# Side-chain substitutions in a nanobody against a Pseudomonas transcriptional antiterminator

The surface covered by this nanobody is a mostly helical patch on a transcriptional antiterminator from the Pseudomonas aeruginosa group. Acidic, aliphatic and aromatic side chains lie along the helix, and nearby strands and a loop complete the site.

Target sequence: MDGYRPIACDLHDYLEIACLYRYRLRLELDGDLCFEAEARTTLIQADQPGGDKAEYLEVEVDGATRLLRLDRLQSITALTEGALFRHVRLR

Starting nanobody sequence: QVQLVESGGGLVQAGDSLTLSCAASGRSFSDSAMGWFRQHPGKEREFVASIRPLFNVAYYADSVKGRFTISRDDVKNMVYLQMNSLKPEDTAVYYCAASRRGGRYNDEEYYDYWGQGTQVTVSS

The two are predicted to dock like this:
Amino acid sequence: MDGYRPIACDLHDYLEIACLYRYRLRLELDGDLCFEAEARTTLIQADQPGGDKAEYLEVEVDGATRLLRLDRLQSITALTEGALFRHVRLR
Amino acid sequence: QVQLVESGGGLVQAGDSLTLSCAASGRSFSDSAMGWFRQHPGKEREFVASIRPLFNVAYYADSVKGRFTISRDDVKNMVYLQMNSLKPEDTAVYYCAASRRGGRYNDEEYYDYWGQGTQVTVSS
């Protein structure tokens, strides 16, 4: 029931661009959670031991790494000057 | 019906260049990642190159970096693989693939559409 649902390929591209150029992003997640982070990479791993694989965005927040499940991102906003996009809704 | 058809394979000598084409039909793939995979005799299919839909970012396997170039023409619904400085170890069946989902660019399980393949043989 709580399986990961892949996001659309073209929406995934915004995350890949952000990681390629290390954009600073404003991130909006489920539960009204909102913060800024630097995009690092995307990766795939099990959500829990023995669970289904999910896709994550790895970000840096205040020198620490965090993994954000892609299907829980509501929107991203590129804050980096000259970024190839501004605000993108993922959900 | 959706179809991907590869062409341009053949027999060439080491050091030669070859261009593979992939003609897509049945729908536009402008919103899709397009990729090339290859299968050596007796081995599992391996990633060669992919190109992303929005920003045309390309990814390459380490074994082909600097020698191969992937490109796309969304108006013609075509994908190309330019292969330079070919080596005997590039001998394989080459497959065109497409994905409308997110996922890892080099993981074949995330590609939803596949062609039938075209043989490339590089002799020394």
């Amino acid at each position: 029931m709580d399986g990961y649902r892949p996001i659309a390929c073209d929406l995934h591209d915004y995350l890949e661009i952000a990681c390629l150029y290390r954009y600073r992003l404003r991130l909006e997640l489920d539960g009204d959670l909102c913060f800024e982070a630097e995009a690092r990479t995307t990766l795939i791993q099990a959500d829990q031991p023995g669970g289904d694989k999910a896709e994550y965005l790895e970000v840096e927040v205040d020198g620490a790494t965090r993994l954000l499940r892609l299907d829980r991102l509501q929107s991203i906003t590129a804050l980096t000057e000259g970024a190839l996009f501004r605000h993108v809704r993922l959900r | 019906q959706v179809q991907l058809v590869e062409s341009g394979g053949g027999l060439v000598q080491a050091g030669d260049s070859l261009t593979l084409s992939c003609a897509a039909s049945g729908r536009s793939f402008s919103d899709s990642a397009m990729g090339w995979f290859r299968q050596h005799p007796g081995k599992e299919r391996e990633f060669v190159a992919s190109i992303r839909p929005l920003f045309n970012v390309a990814y390459y396997a380490d074994s082909v970096k600097g020698r191969f170039t992937i490109s796309r023409d969304d108006v013609k619904n075509m994908v190309y693989l330019q292969m330079n400085s070919l080596k005997p170890e590039d001998t394989a069946v080459y497959y065109c693939a497409a994905s409308r989902r997110g996922g890892r660019y080099n993981d074949e399980e995330y590609y939803d559409y596949w062609g039938q393949g075209t043989q490339v043989t590089v002799s020394s």

Residues are numbered sequentially along each chain, not by an antibody scheme. All substitutions fall in the nanobody's binding loops CDR2 and CDR3, and each variant is built from and compared with the current lead, the best design so far. Both the structures and the direction of each change in binding are computational predictions, unconfirmed by measurement.

## Pro53→Ala

Pro53 lies in CDR2, and its contacts are unknown because the starting design cannot be placed reliably on the target. Alanine here is predicted to be neutral. The binding mode remains uncertain, and the starting design stays the current lead.

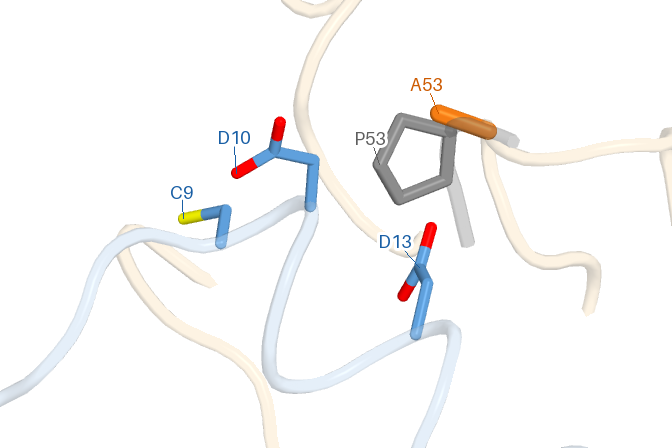
Pro53→Ala near target Cys9, Asp10 and Asp13, with the old side chain in gray, the new one in orange and target residues in blue. Throughout, dashed lines are the polar contacts of just the one model drawn; the text counts only contacts that most of the models share.

## Arg52→Phe

The neighboring Arg52, also without assignable contacts, trades its charge for an aromatic ring. This is expected to hurt binding and is not kept. No dependable pose emerges to explain why.

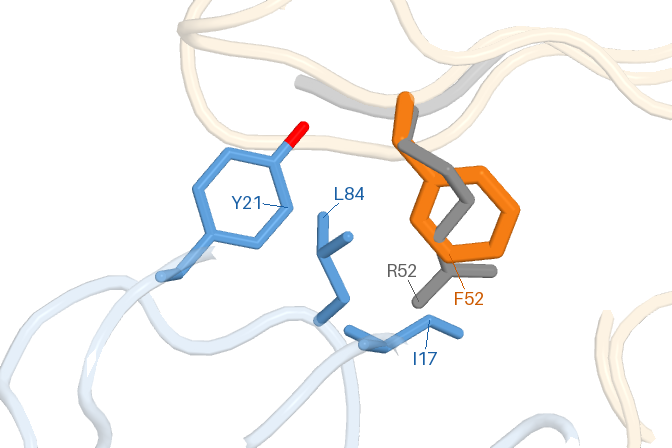
Arg52→Phe with target Ile17, Tyr21 and Leu84, the old binder superimposed on the new pose.

## Arg52→Ile/Tyr59→Ile

Two large CDR2 residues with no established partners both become isoleucine. The pair is predicted to be beneficial, and the variant becomes the current lead.

The nanobody now adopts a defined pose, with Ile52 against target Asp13 and Ile59 against target Leu20. Compact, branched side chains may let the loop settle closer to the helix, although this comparison cannot divide the credit between them.

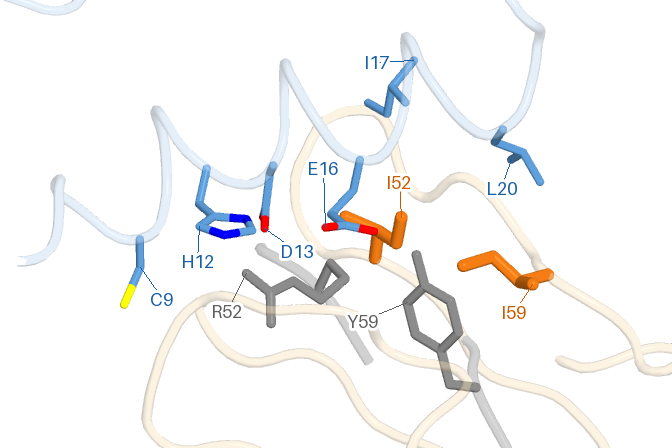
Arg52→Ile/Tyr59→Ile with target residues including Asp13, Glu16, Ile17 and Leu20.

## Leu54→Ala/Tyr105→Glu

Leu54 of CDR2 rests on target Asp13, Tyr14 and Ile17, while Tyr105 of CDR3 lies against the same aspartate and hydrogen-bonds to it. Replacing both is predicted to be strongly deleterious, so the current lead stands.

The pose becomes uncertain. Alanine removes much of a nonpolar contact, and glutamate brings negative charge toward an acidic partner, so either could be responsible.

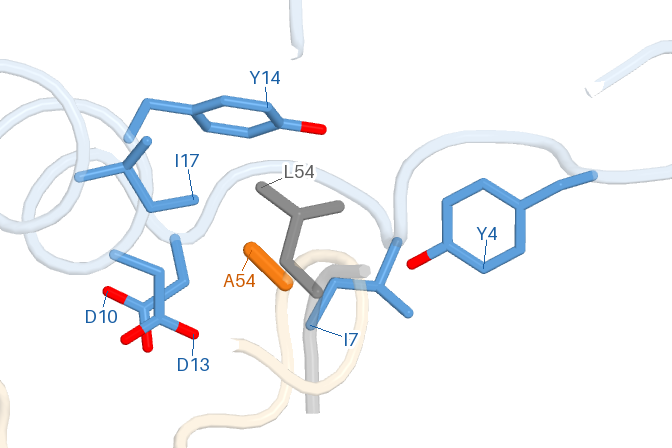
Leu54→Ala with target residues including Asp13, Tyr14 and Ile17.

## Phe55→Leu/Ala58→Arg

In CDR2, Phe55 meets a hydrophobic cluster of target Tyr14, Ile17 and Leu84, whereas Ala58 only grazes target Leu20. The double substitution is expected to hurt greatly and is discarded.

The variant has no reliable placement. Leucine may cover the cluster less fully than a ring does, or arginine may be too bulky and polar for its surroundings.

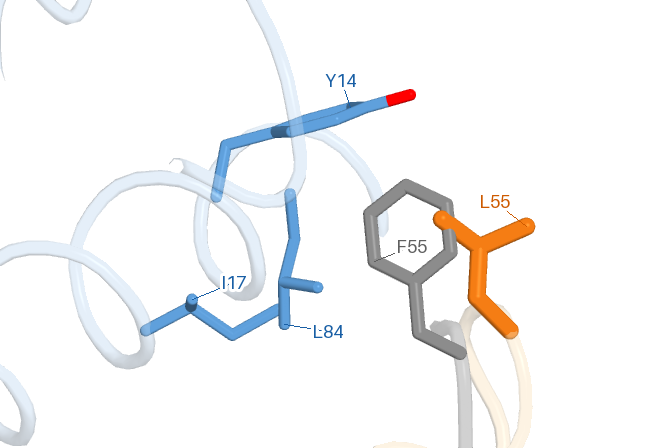
Phe55→Leu beside target Tyr14, Ile17 and Leu84.

## Arg104→Tyr

Arg104 reaches from CDR3 to Thr42 on a target strand. Tyrosine in its place is predicted to be strongly deleterious, and arginine is retained.

This single change is enough to leave the pose undefined. A flexible, positive side chain plausibly suits the edge of an acidic patch better than a rigid, neutral ring.

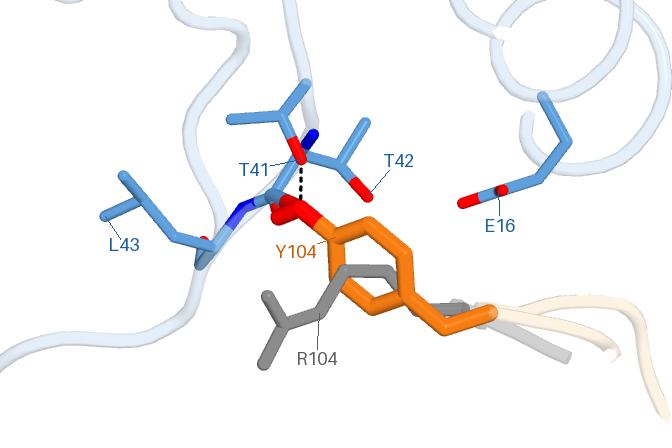
Arg104→Tyr near target Glu16, Thr41, Thr42 and Leu43.

## Ile52→Trp/Tyr110→His

Ile52 contacts target Asp13, and Tyr110 of CDR3 contacts target Ile44. Changing them together is expected to hurt, leaving the current lead in place.

Trp52 lies across target Glu16, Ile17 and Leu20, while His110 makes no lasting contact. The indole thus finds new partners but leaves target Asp13, perhaps a poor exchange, although the histidine could also be at fault.

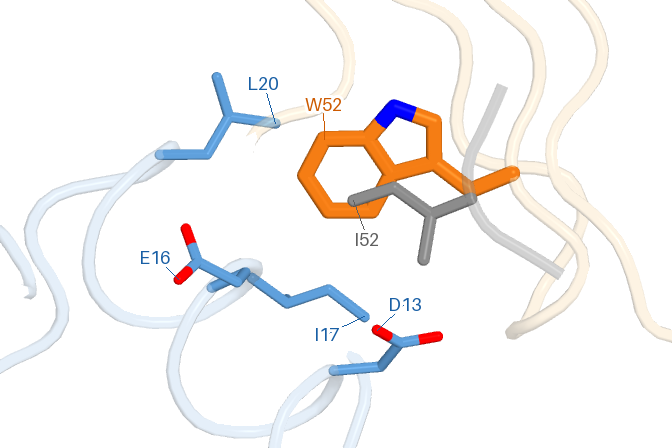
Ile52→Trp with target Asp13, Glu16, Ile17 and Leu20.

## Val57→Ala/Tyr110→Arg

Val57 of CDR2 sits against target Ile17 and Tyr21, and Tyr110 against target Ile44. This variant is predicted to be deleterious and is set aside.

Its contacts cannot be assigned with confidence. Trimming valine probably leaves hydrophobic surface uncovered, but the effect of the new arginine cannot be separated.

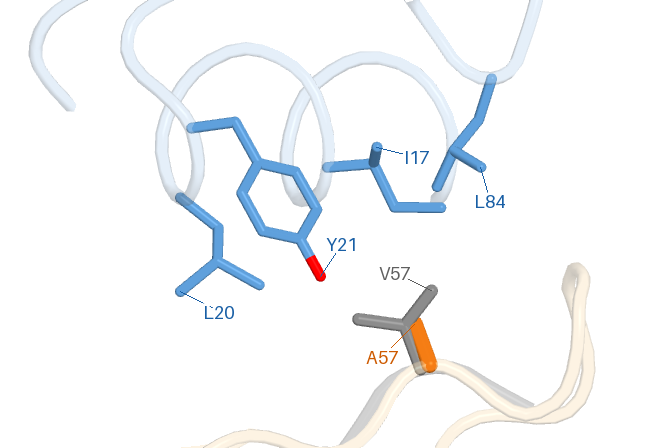
Val57→Ala near target Ile17, Leu20, Tyr21 and Leu84.

## Ser99→Ala/Asn106→Thr

Neither Ser99 nor Asn106, both in CDR3, touches the target consistently. Their joint replacement is expected to help, and both substitutions enter the current lead.

The new residues also lack stable target contacts, but the nanobody's Arg104 gains a hydrogen bond to target Thr41. One or both changes may adjust the loop so that it presents the arginine more favorably.

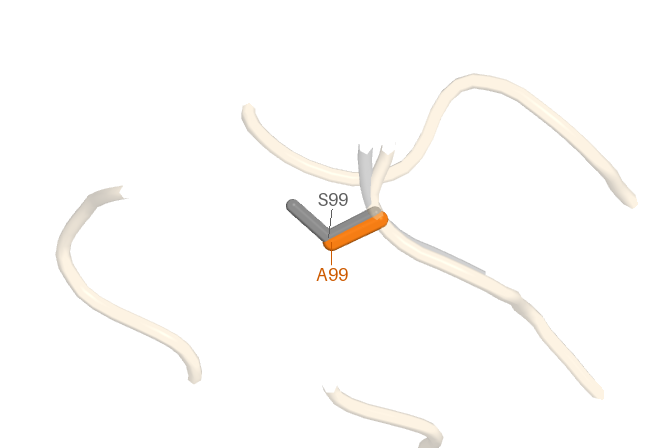
Ser99→Ala, with no target residue close enough to be drawn.

## Ala58→Pro

Ala58 lies between the nanobody's Val57 and Ile59 and brushes target Leu20. Proline here is predicted to be beneficial and is carried forward.

Its own contact remains marginal, but elsewhere in CDR2 Ile52 now reaches target Ile17, and Pro53 meets target Asp13. By restricting the backbone, proline may hold the loop in a shape that fits the helix.

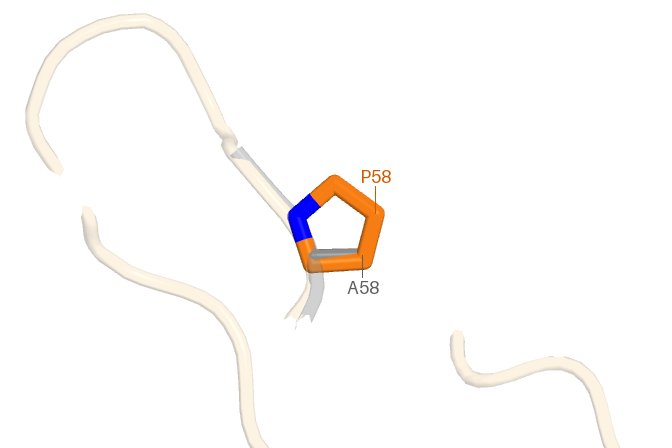
Ala58→Pro, with no target residue within drawing range.

## Glu108→Ala

Glu108 in CDR3 has no persistent partner on the target. Shortening it to alanine is predicted to be neutral, and the current lead is unchanged. Alanine has no such partner either, which suggests that this charge lies too far from the acidic patch to matter.

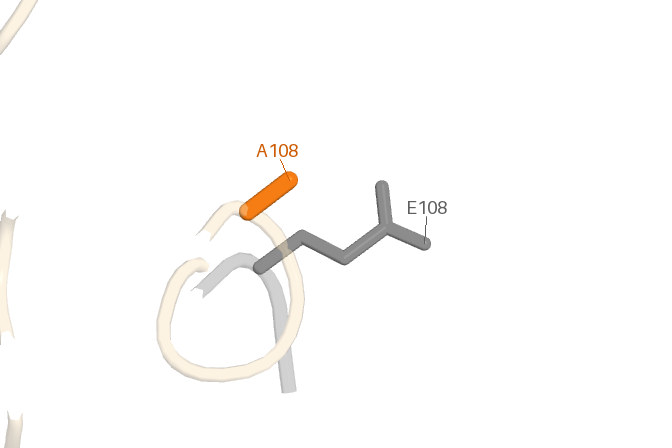
Glu108→Ala, with no target residue near enough to show.

## Leu54→Gly/Val57→Leu

Leu54 covers target Asp13, Tyr14 and Ile17, and Val57 covers target Ile17 and Tyr21. Removing one side chain while lengthening the other is expected to hurt severely, and neither change is kept.

A trustworthy pose is lost. Glycine gives up packing and loosens the backbone, which is a likely cause, though Leu57 might also crowd the helix.

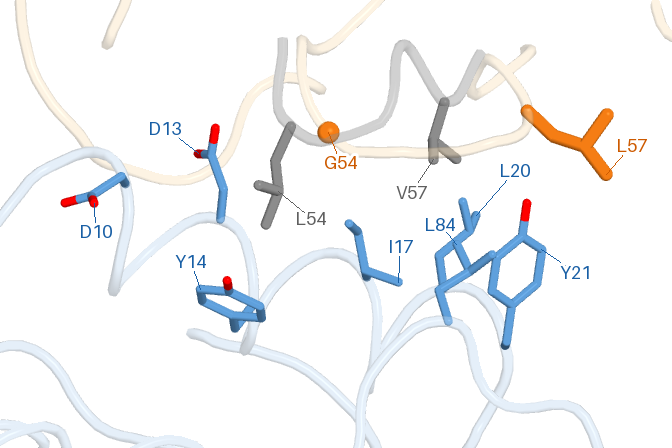
Leu54→Gly/Val57→Leu superimposed on the earlier design's pose, with target residues including Asp13, Tyr14, Ile17 and Tyr21.

## Pro53→Tyr/Arg101→Gly

Pro53 rests on target Asp13, while Arg101 of CDR3 makes glancing contact with target Cys9. The combination is predicted to be strongly deleterious and is dropped.

Tyr53 only skims target Asp13, Gly101 stays marginal at target Cys9, and the nanobody's Tyr105 loses its packing against the aspartate. Both substitutions free the backbone, so either may disturb the fit around that residue.

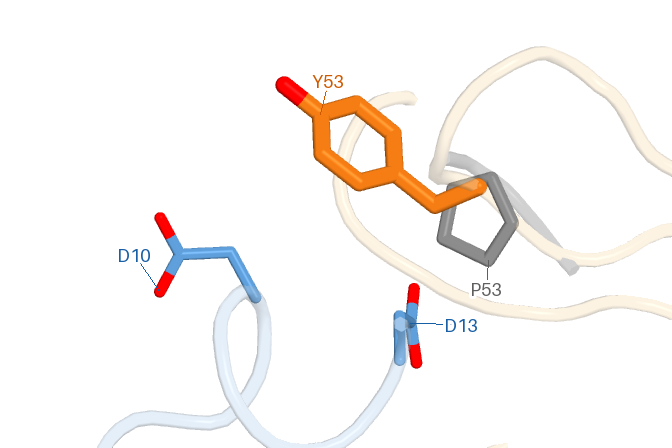
Pro53→Tyr beside target Asp10 and Asp13.

## Leu54→Phe/Tyr110→Val

Here Leu54, lying on target Asp13, Tyr14 and Ile17, is enlarged, and Tyr110, lying on target Ile44, is made smaller. These changes are expected to hurt greatly, so the current lead is retained.

The binding mode is unresolved. Together with the alanine and glycine variants, this suggests that position 54 is sized for leucine, although each of those comparisons includes a second substitution.

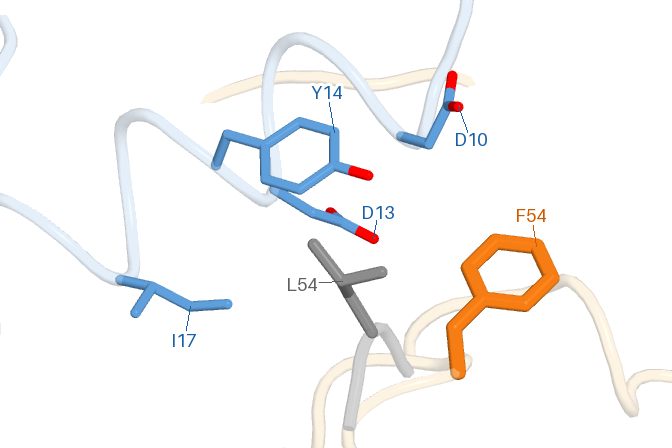
Leu54→Phe with target Asp10, Asp13, Tyr14 and Ile17.

## Ile52→Lys/Arg101→Leu

Ile52 now spans target Asp13, Glu16 and Ile17, and Arg101 lightly touches target Cys9. Moving a positive charge from position 101 to position 52 is predicted to be strongly deleterious, and the variant is rejected.

No secure pose remains. Lysine might seem suited to the nearby acids, but burying its charge could cost more than pairing returns. Losing the arginine may also contribute.

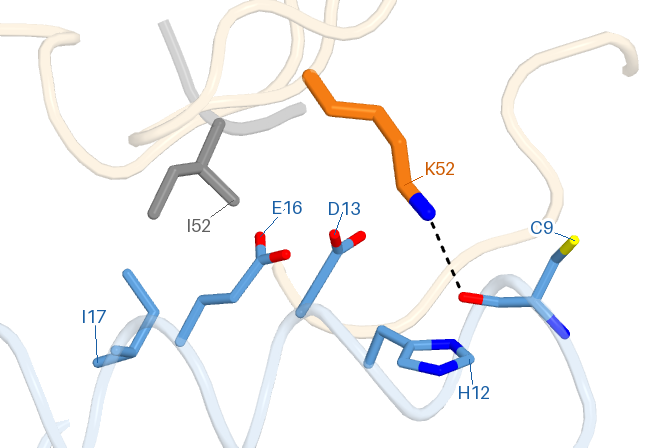
Ile52→Lys near target Cys9, His12, Asp13, Glu16 and Ile17.

## Ile52→Arg

This variant restores the starting arginine in place of Ile52, which contacts target Asp13, Glu16 and Ile17. The reversion is expected to hurt severely, and isoleucine stays.

The pose is again indeterminate, even with Ile59 present. This isolates the importance of position 52 and suggests that compact nonpolar packing matters more there than complementary charge.

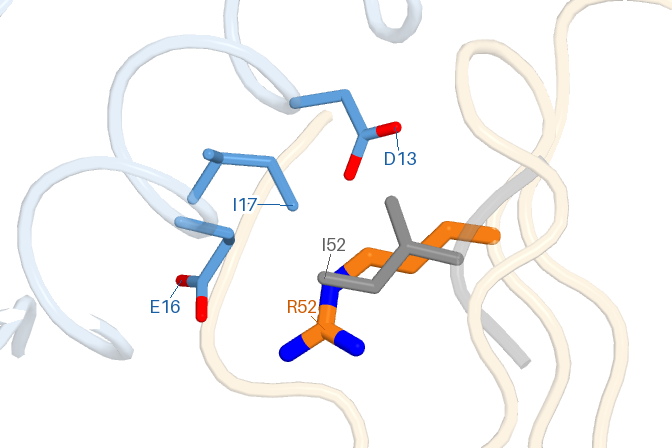
Ile52→Arg beside target Asp13, Glu16 and Ile17.

## Tyr110→Met

Tyr110, which leans on target Ile44, is now replaced on its own. Methionine is predicted to be beneficial and joins the current lead.

Met110 makes no stable target contact, and Pro53 loosens its contact with target Asp13. However, the nanobody's Arg101 now lies against target Cys9, Asp10 and Asp13. The benefit is probably indirect, with CDR3 rearranging to bring a positive side chain onto the acidic part of the helix.

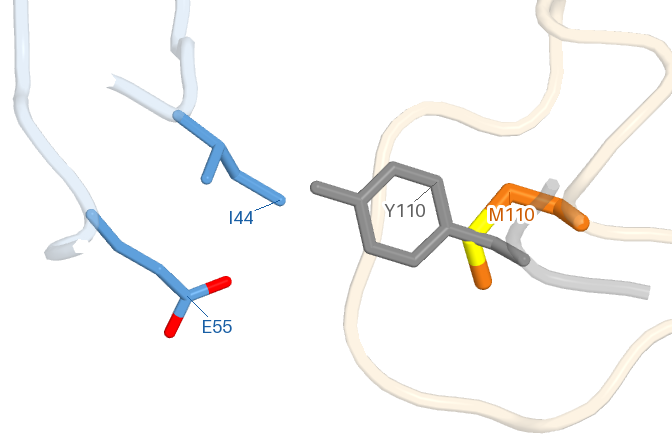
Tyr110→Met with target Ile44 and Glu55.

## Pro53→Asp

Pro53 at this stage only just reaches target Asp13. Aspartate in its place is predicted to be strongly deleterious and is not adopted.

The variant cannot be positioned reliably. Repulsion between neighboring carboxylates is a likely cause. Lost rigidity may add to it, since the neutral result for alanine comes from a design that already lacks a defined pose.

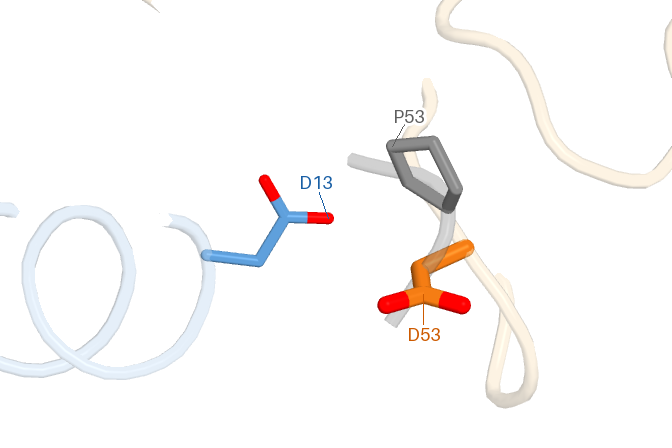
Pro53→Asp superimposed on the earlier design's pose, beside target Asp13.

## Tyr105→Phe

Tyr105 lies against target Asp13 and hydrogen-bonds to it, and phenylalanine removes only its hydroxyl group. This is expected to hurt greatly, so tyrosine is kept.

The pose becomes uncertain even though the ring is preserved, which points to the hydrogen bond as an anchor of the interface.

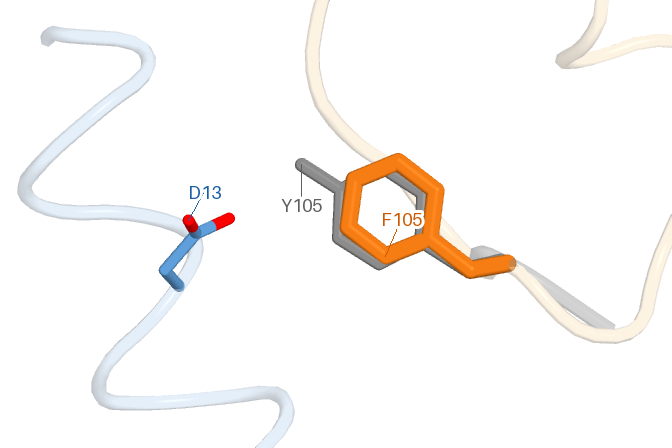
Tyr105→Phe superimposed on the earlier design's pose, with target Asp13.

## The resulting design

The best design overall carries Arg52→Ile/Ala58→Pro/Tyr59→Ile/Ser99→Ala/Asn106→Thr/Tyr110→Met. It is predicted to be far better than the starting nanobody, and its interface is modelled with confidence.

Final nanobody sequence: QVQLVESGGGLVQAGDSLTLSCAASGRSFSDSAMGWFRQHPGKEREFVASIIPLFNVPIYADSVKGRFTISRDDVKNMVYLQMNSLKPEDTAVYYCAAARRGGRYTDEEMYDYWGQGTQVTVSS

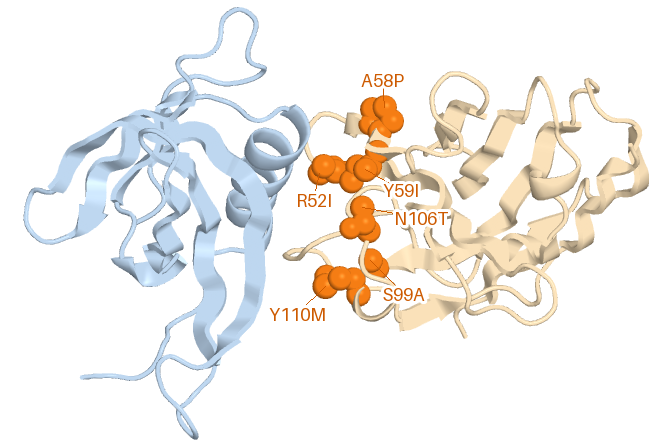
The final complex, with the target in pale blue, the nanobody in pale orange and the side chains that differ from the start as orange spheres.

## What the target wants from a binder

The predictions favor a closely fitted, nonpolar CDR2 along the target helix. Ile52, Leu54, Phe55 and Val57 surround target Ile17, with Phe55 extending to target Tyr14 and Leu84 and Val57 to target Tyr21, while Ile59 covers target Leu20. Among these positions, only 52 is examined by single substitutions, so the preferences at the others are less certain.

The favored polar contacts converge on target Asp13, which receives hydrogen bonds from the nanobody's Tyr105 and Leu54 backbone and forms a salt bridge with its Arg101. Arginine is also preferred at position 104, beside target Thr42. Residues with little or no direct contact, namely Pro58, Met110 and the Ala99/Thr106 pair, appear to help by positioning the loops.

The predictions disfavor a positive or aromatic residue at position 52, aspartate at 53, tyrosine at 104 and loss of the hydroxyl at 105, and more tentatively any resizing of the side chains at 54, 55 and 57. On this acidic surface, they favor positive charge supplied from CDR3 while the contact face of CDR2 stays hydrophobic.